Interviewer: What is the target?

Designer: An ArsR-family DNA-binding transcriptional regulator from Bacillales, or possibly one domain of it. The site centres on the end of a helix and the following loop, extending onto neighbouring strands and helices.

Interviewer: The target sequence is: MNAATFSALAEPNRMNIIELLRDFGALTVGEISNKLDLRMPQSSKHLHVLAKVGLVSVKADANRRIYSIRQESFVEMDKWLESFIRDKEEQFDRFENLLMKKQAIEKSDHDEPR

The starting antibody Fv, numbered sequentially along each chain, is: VH: EVQLVESGGGLVQPKGSLKLSCAASGFPFDIDFFNWVRQAPGKGLEWVARIQSKESNYVTYYADSVKDRFTISRDDSQSMLYLQMNNLKTEDTAMYYCVRGPLGYWGQGTSVTVSS VL: DIQMTQSPASLSASVGETVTITCRASGNLKKRLAWFQQKQGKSPQLLVYNAKRLEDGVPSRFSGSGSGTQYSLKINSLQPEDFGSYYCQHNRGGRTTFGGGTKLEIK

Folding the sequences together gives this model.
């Protein structure tokens, strides 16, 4: 996960391209251009930036280049975001400490006449 | 151009099984993801299942109404999408559409009737 | 799961009228909403995506609007070919949800 990936997404047209590919599946440069009202050189330049950082894959099909989401990059991004929201090591340590505290209470109760 | 052709529909008894096929052409099948959508006679559209591409590890999703009874699969070498339907119920009676992506091209459908 | 309520369920209108179909969601769709048209005996066809973008070849008398939990499809000056069924659609978490549909009939 790196800053270049976020920089690539920080442009409205590139964000729109990613969302198109998410929703329509694989698309040619011409199809992307038509759907977003972009000229083909603009779309091609944006797709090059997205491909360079690994957010999209390109496949040649006869005379055309077809682009699709590279989902692996989004899985990596999701994991990176999750590290800010939930720290599984911290939750595990808190659970372990609760078990130790509970064992200490049970030992104290065992030693006391009721 | 782009074509999606469903087949394998027909009449089947309750608790029976049926396997639907969708033959794709006119685009690189292997990099795309696909859905099955159904429509009971006189009713609305109901999404059934989705399968992702190989690069997305063929992850699958199912509607609750069909989970554990239906299995979506694909054969990229033959450009084929499948829906294995087991333990069929009368409420599974519908036209079944093969769909390229959630907003992409729709096939013409294949009819499934589950009746005694 | 997001629930979508589409209204009205059926609508009668004359050629030349303007009609509006509404889709209301149980949660924020963030404009990830599409409209489909289905003529009798045919597969659904995409009309509008991202709430307001017209698909290629769709007449400009169709327009989509809305945000958050409420979205609309407006059809200005109805033509004979516009009669049929209309569905809203949302995609989230690998799942697709359709509205219940609106049957648009000639009056």
């Amino acid at each position: 996960m790196n800053a270049a990936t976020f920089s690539a997404l920080a442009e409205p047209n590139r964000m729109n391209i990613i969302e198109l590919l998410r929703d329509f599946g694989a698309l040619t440069v011409g199809e992307i251009s038509n759907k977003l009202d972009l000229r083909m050189p603009q779309s091609s330049k944006h797709l090059h930036v997205l491909a360079k950082v690994g957010l999209v894959s390109v496949k040649a099909d006869a005379n055309r280049r077809i682009y699709s989401i590279r989902q692996e990059s989004f899985v990596e991004m999701d994991k990176w975001l999750e590290s800010f929201i939930r720290d599984k090591e911290e939750q595990f340590d808190r659970f372990e400490n609760l078990l130790m505290k509970k064992q200490a209470i049970e030992k104290s109760d065992h030693d006391e006449p009721r | 151009e782009v074509q999606l052709v469903e087949s394998g529909g027909g009449l089947v008894q309750p608790k029976g099984s049926l396997k639907l096929s969708c033959a794709a052409s006119g685009f690189p099948f292997d990099i795309d993801f696909f859905n099955w959508v159904r429509q009971a006679p006189g009713k609305g559209l109901e999404w059934v299942a989705r399968i992702q591409s190989k690069e997305s590890n063929y992850v699958t999703y199912y509607a609750d109404s069909v989970k554990d009874r239906f299995t979506i699969s694909r054969d990229d070498s033959q450009s084929m999408l499948y829906l294995q339907m087991n333990n069929l119920k009368t409420e599974d009676t519908a036209m079944y559409y093969c769909v390229r992506g959630p907003l992409g091209y729709w096939g013409q459908g294949t009819s499934v009737t589950v009746s005694s | 799961d997001i629930q979508m309520t589409q209204s009205p369920a059926s609508l009668s209108a004359s050629v030349g009228e303007t009609v509006t179909i509404t889709c209301r969601a149980s949660g924020n769709l963030k404009k990830r909403l599409a409209w489909f048209q289905q003529k009798q005996g045919k597969s659904p066809q995409l009309l509008v995506y991202n709430a307001k973008r017209l698909e290629d070849g769709v007449p400009s008398r169709f327009s989509g609007s809305g945000s958050g939990t409420q979205y609309s499809l407006k059809i200005n000056s109805l033509q004979p070919e516009d009669f049929g069924s209309y569905y809203c659609q949302h995609n989230r978490g690998g799942r697709t949800t359709f509205g219940g549909g609106t049957k648009l009939e000639i009056k």

Where do the results come from?

Designer: Every structure and outcome here comes from comparing computed predictions, and nothing is measured.

Interviewer: The first step is heavy-chain D32N+S56T+L103M. D32 hydrogen-bonds to the backbone of target A26, S56 bonds to target Q71, and L103 rests against target D23 and F24. Does this improve predicted binding?

Designer: No, it makes it far worse. No reliable pose emerges, so I can't apportion blame. The start remains the parent sequence.

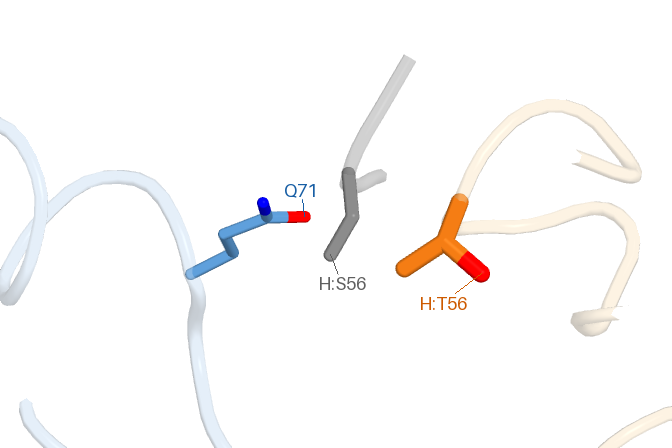
Heavy-chain S56T near target Q71, with the old side chain gray, the new one orange and the target blue. Here and below, any dashes link polar atoms that lie close in one sampled model; the text follows the consensus of the predictions, so the two can differ.

Interviewer: Next is heavy-chain S56G+L103M with light-chain Y49V. That framework tyrosine lies against target L20 and F24 and bonds to the K35 backbone. Could this cost some modelled grip?

Designer: Yes, it loosens greatly, again without a trustworthy pose. Both steps share L103M, but neither isolates it.

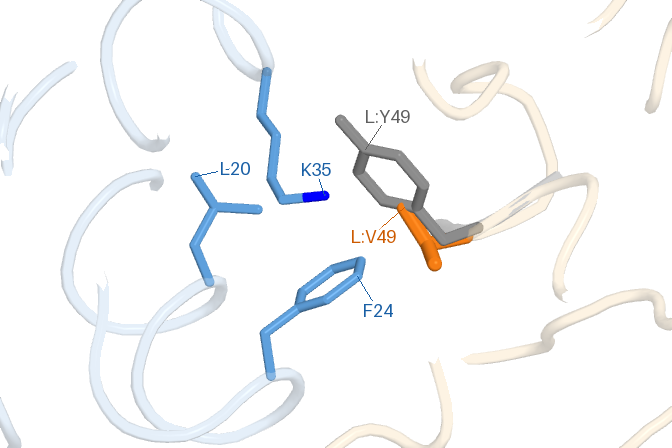
Light-chain Y49V overlaid on the earlier pose, near target L20, F24 and K35.

Interviewer: Heavy-chain I31, in CDR-H1, touches target A26, K59 and I66. Is I31V a predicted gain-of-affinity mutation?

Designer: No, computed affinity is about unchanged, so the parent sequence stays. The shorter valine keeps A26 and K59, suggesting that reaching I66 from here matters little.

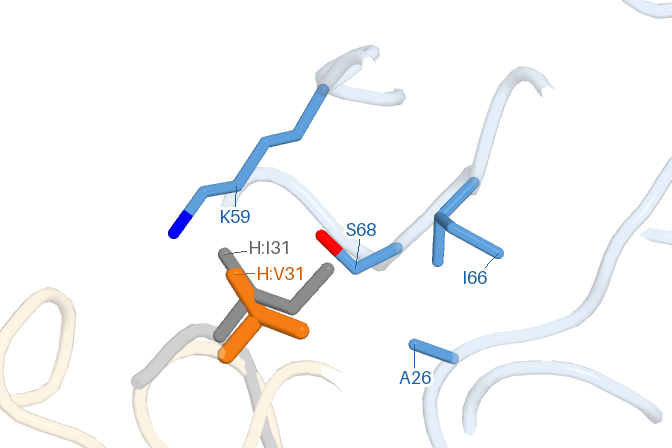
Heavy-chain I31V with target A26, K59 and I66.

Interviewer: Heavy-chain P102, in CDR-H3, sits against target D23. Does P102A improve predicted binding?

Designer: Yes, and it joins the parent sequence. Alanine forms a backbone-to-backbone hydrogen bond with D23. Proline has no amide hydrogen to donate, which probably explains the gain.

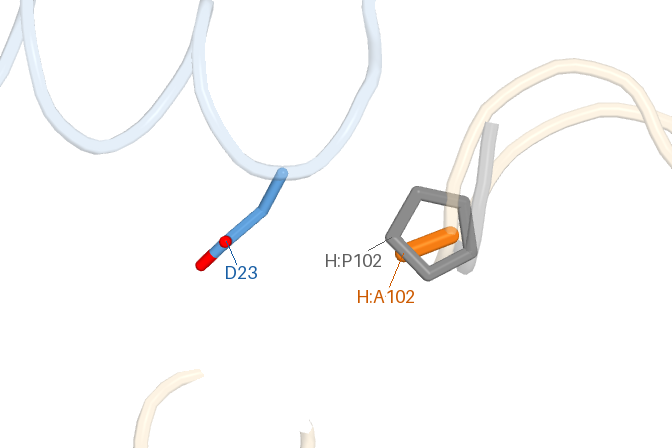
Heavy-chain P102A beside target D23, with the old binder overlaid on the new pose.

Interviewer: Light-chain R92, in CDR-L3, has no consistent target contact. Could R92P cost any modelled grip?

Designer: Yes, the grip loosens, so arginine stays. Proline makes no lasting contact either, leaving the loss unexplained, though it might distort the loop.

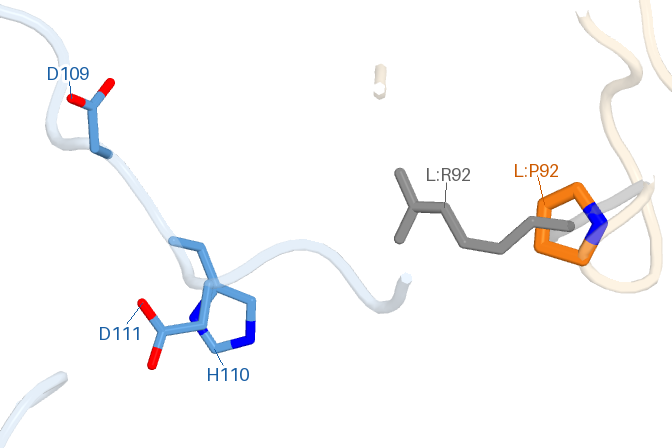
Light-chain R92P with target D109, H110 and D111.

Interviewer: Back to heavy-chain D32, in CDR-H1, which touches target A26 and bonds to its backbone. Is D32Q expected to gain affinity?

Designer: Yes, predicted affinity improves, and we carry it forward. Glutamine keeps those contacts, while light-chain D56 picks up target N34. A neutral amide may suit this backbone better than a carboxylate, which is costly to strip of water.

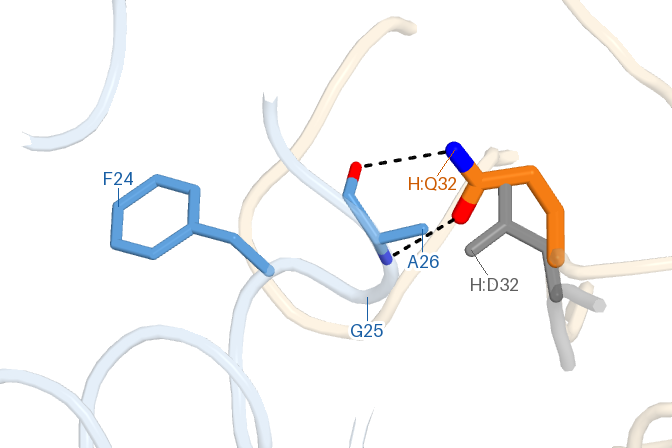
Heavy-chain D32Q beside target F24, G25 and A26.

Interviewer: Now heavy-chain I31H+F33Y+Y105K. I31 touches target A26, K59 and I66, F33 covers target G25, and Y105 grazes target E31. Does predicted binding improve?

Designer: No, it gets worse, and we drop all three. Y33 adds hydrogen bonds to the backbone of target R22 and D23, but H31 retains only K59, and K105 finds no stable partner. The lost packing may outweigh the new bonds.

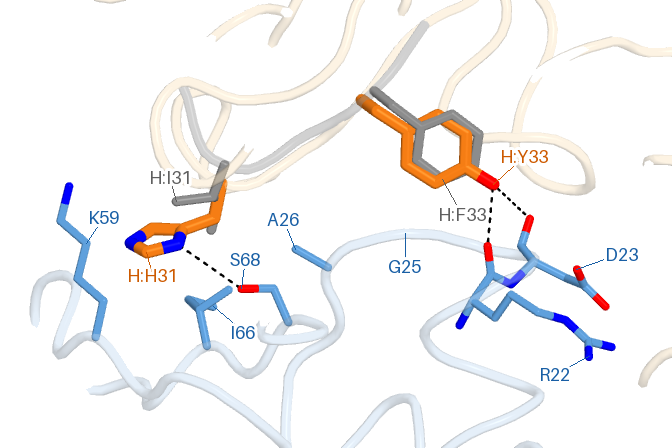
Heavy-chain F33Y+I31H with target R22, D23, G25, A26 and K59.

Interviewer: Then heavy-chain I31V+S56N with light-chain K30Y. I31 has those same contacts, S56 in CDR-H2 bonds to target Q71, and K30 has no regular partner. Could the modelled grip suffer?

Designer: No, it tightens, and all three enter the parent sequence. N56 bonds to the backbone of target I69 and Q71, plausibly because its amide reaches further than serine's hydroxyl. V31 again gives up I66, Y30 makes no lasting contact, and light-chain D56 leaves target N34. I suspect N56 drives the gain, but it isn't tested alone.

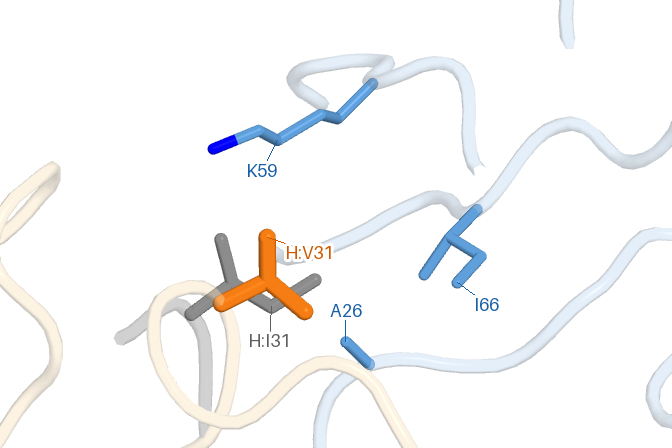
Heavy-chain I31V near target A26, K59 and I66.

Interviewer: Consider heavy-chain Q32R+A102N with light-chain Y49N. Q32 holds target A26, A102 bonds to target D23, and Y49 covers target L20 and F24. Is that a predicted affinity gain?

Designer: No, it sharply reduces computed affinity, and we discard it. With three contact positions changed and no dependable pose, the cause stays open.

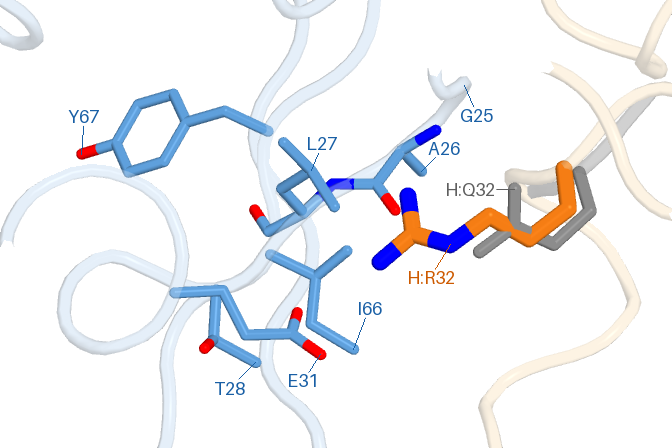
Heavy-chain Q32R overlaid on the earlier pose, near target G25, A26, L27 and E31.

Interviewer: Heavy-chain Q32 bonds to the target's A26 backbone. Does Q32E improve predicted binding?

Designer: No, it worsens, so glutamine stays. Glutamate keeps the bond and even adds contact with target G25. The two are nearly the same shape, and glutamine also beats aspartate, so negative charge is the likely problem.

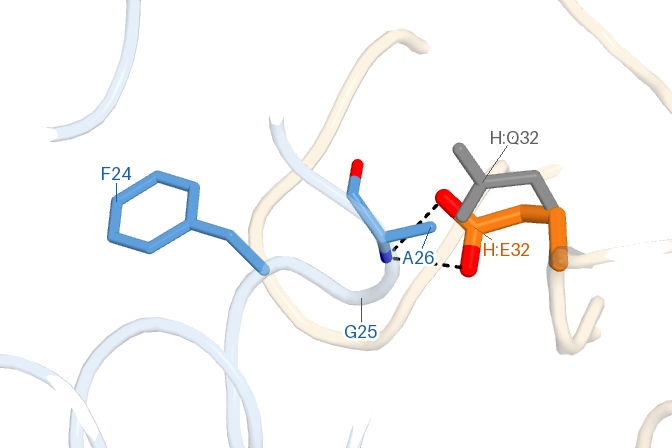
Heavy-chain Q32E beside target F24, G25 and A26.

Interviewer: Heavy-chain G104, in CDR-H3, only brushes target F24. Could G104L cost some modelled grip?

Designer: No, it stays about as before, and glycine remains. Leucine packs against F24, but heavy-chain L103 loses its backbone bond to target D23. The two effects may cancel.

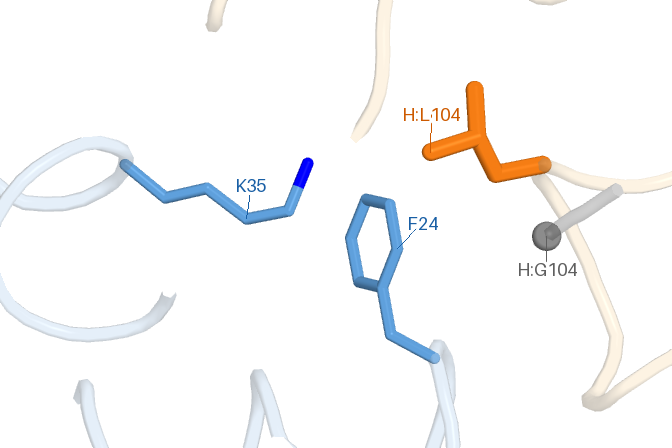
Heavy-chain G104L with target F24 and K35.

Interviewer: Next, heavy-chain A102L with light-chain R32K+Y49V. A102 bonds to target D23, R32 in CDR-L1 forms a salt bridge with it while lying near target R22, and Y49 covers target L20 and F24. Does expected affinity rise?

Designer: No, it falls steeply, so none is kept. L102 preserves the backbone bond and reaches R22. However, K32 loses the salt bridge while staying near R22's positive charge, and V49 only skims D23 and F24. Either light-chain change could be responsible.

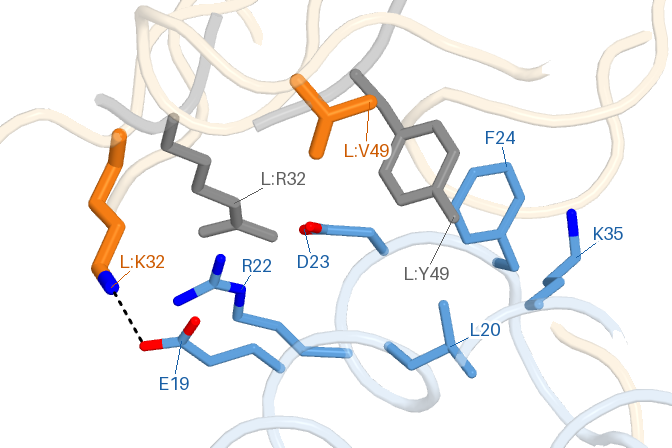
Light-chain R32K+Y49V with target L20, R22, D23 and F24.

Interviewer: Take heavy-chain Q32L+G104S with light-chain R53T. Q32 bonds to target A26, G104 brushes target F24, and R53 in CDR-L2 grazes target K35 and L36. Does predicted binding improve?

Designer: No, it is far worse, and the parent sequence stands. L32 touches target G25 and A26, but its side chain cannot hydrogen-bond. S104 adds little, T53 loses contact, and heavy-chain L103 drops its bond to target D23. Those missing bonds may matter more than a new one between light-chain D56 and target N34.

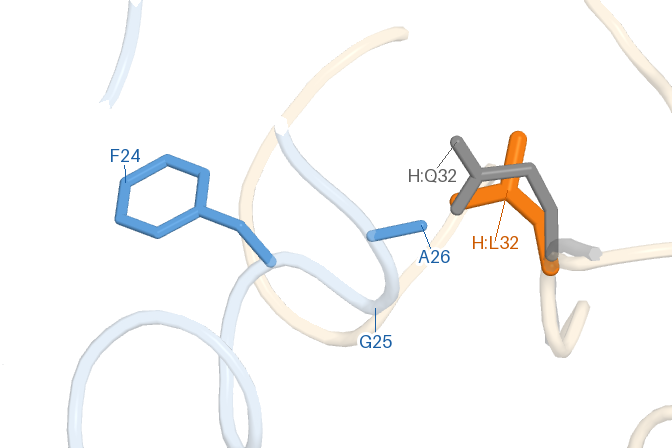
Heavy-chain Q32L beside target F24, G25 and A26.

Interviewer: Light-chain Y49 lies across target L20 and F24. Could Y49K alone cost modelled grip?

Designer: Yes, a great deal, so tyrosine stays. Lysine reaches F24 but not L20, and light-chain R32 loses its salt bridge to target D23. This hydrophobic patch seems to need a broad ring, consistent with the valine and asparagine combinations.

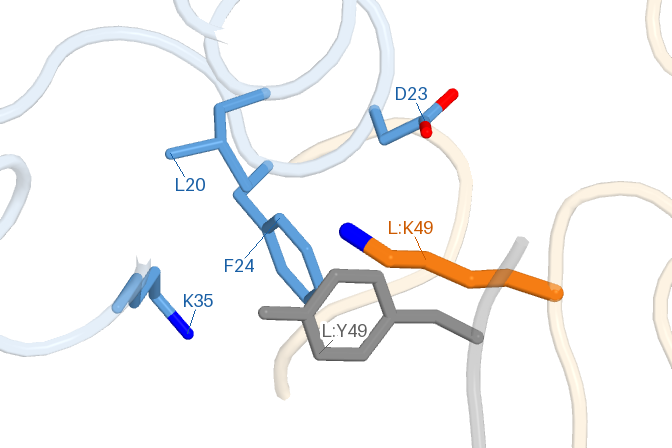
Light-chain Y49K with target L20, D23, F24 and K35.

Interviewer: Now heavy-chain L103F+G104D with light-chain E55S. L103 bonds to target D23 and packs against F24, G104 brushes F24, and E55 forms a salt bridge with target K35. Is this a predicted affinity gain?

Designer: No, computed affinity drops sharply, and we keep none of it. D104 meets F24, but F103 and S55 lose their partners. Heavy-chain V31, Q32 and N56 also shed contacts, suggesting that the whole interface shifts.

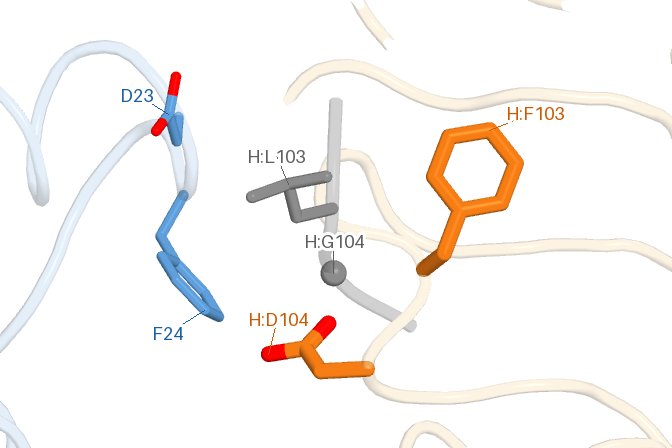
Heavy-chain L103F+G104D near target D23 and F24.

Interviewer: Which design comes out best?

Designer: The one with heavy-chain I31V+D32Q+S56N+P102A and light-chain K30Y. It is predicted to bind far better than the start, with a confidently modelled interface.

Its sequence is: VH: EVQLVESGGGLVQPKGSLKLSCAASGFPFDVQFFNWVRQAPGKGLEWVARIQSKENNYVTYYADSVKDRFTISRDDSQSMLYLQMNNLKTEDTAMYYCVRGALGYWGQGTSVTVSS VL: DIQMTQSPASLSASVGETVTITCRASGNLYKRLAWFQQKQGKSPQLLVYNAKRLEDGVPSRFSGSGSGTQYSLKINSLQPEDFGSYYCQHNRGGRTTFGGGTKLEIK

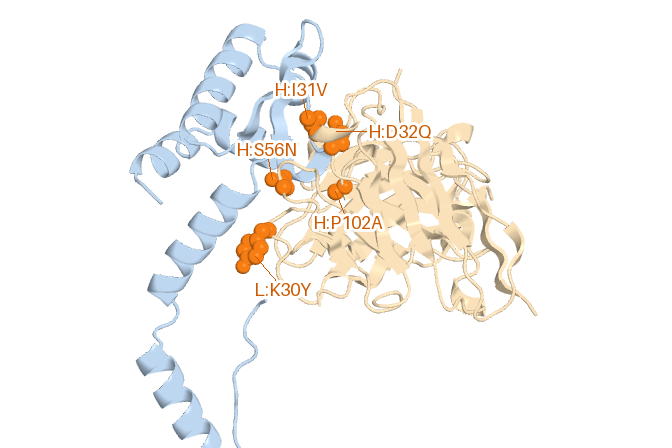
The final complex, with the target pale blue, the binder pale orange and the changed side chains as orange spheres.

Interviewer: What does this target want from a binder?

Designer: The predictions favor hydrogen bonds to its exposed backbone. On the heavy chain, that means a non-proline residue such as alanine at 102 beside target D23, neutral glutamine at 32 for target A26, and probably asparagine at 56 for target I69 and Q71. Either valine or isoleucine serves at heavy-chain 31.

They also favor covering target L20 and F24 with light-chain Y49, while heavy-chain L103 rests against F24. The best design keeps salt bridges from light-chain R32 to target D23, light-chain E55 to target K35, and heavy-chain D30 to target K59, though none is tested alone.

They disfavor an acid at heavy-chain 32, proline at light-chain 92, replacing the light-chain Y49 ring, and combinations that disturb the bonds to target D23.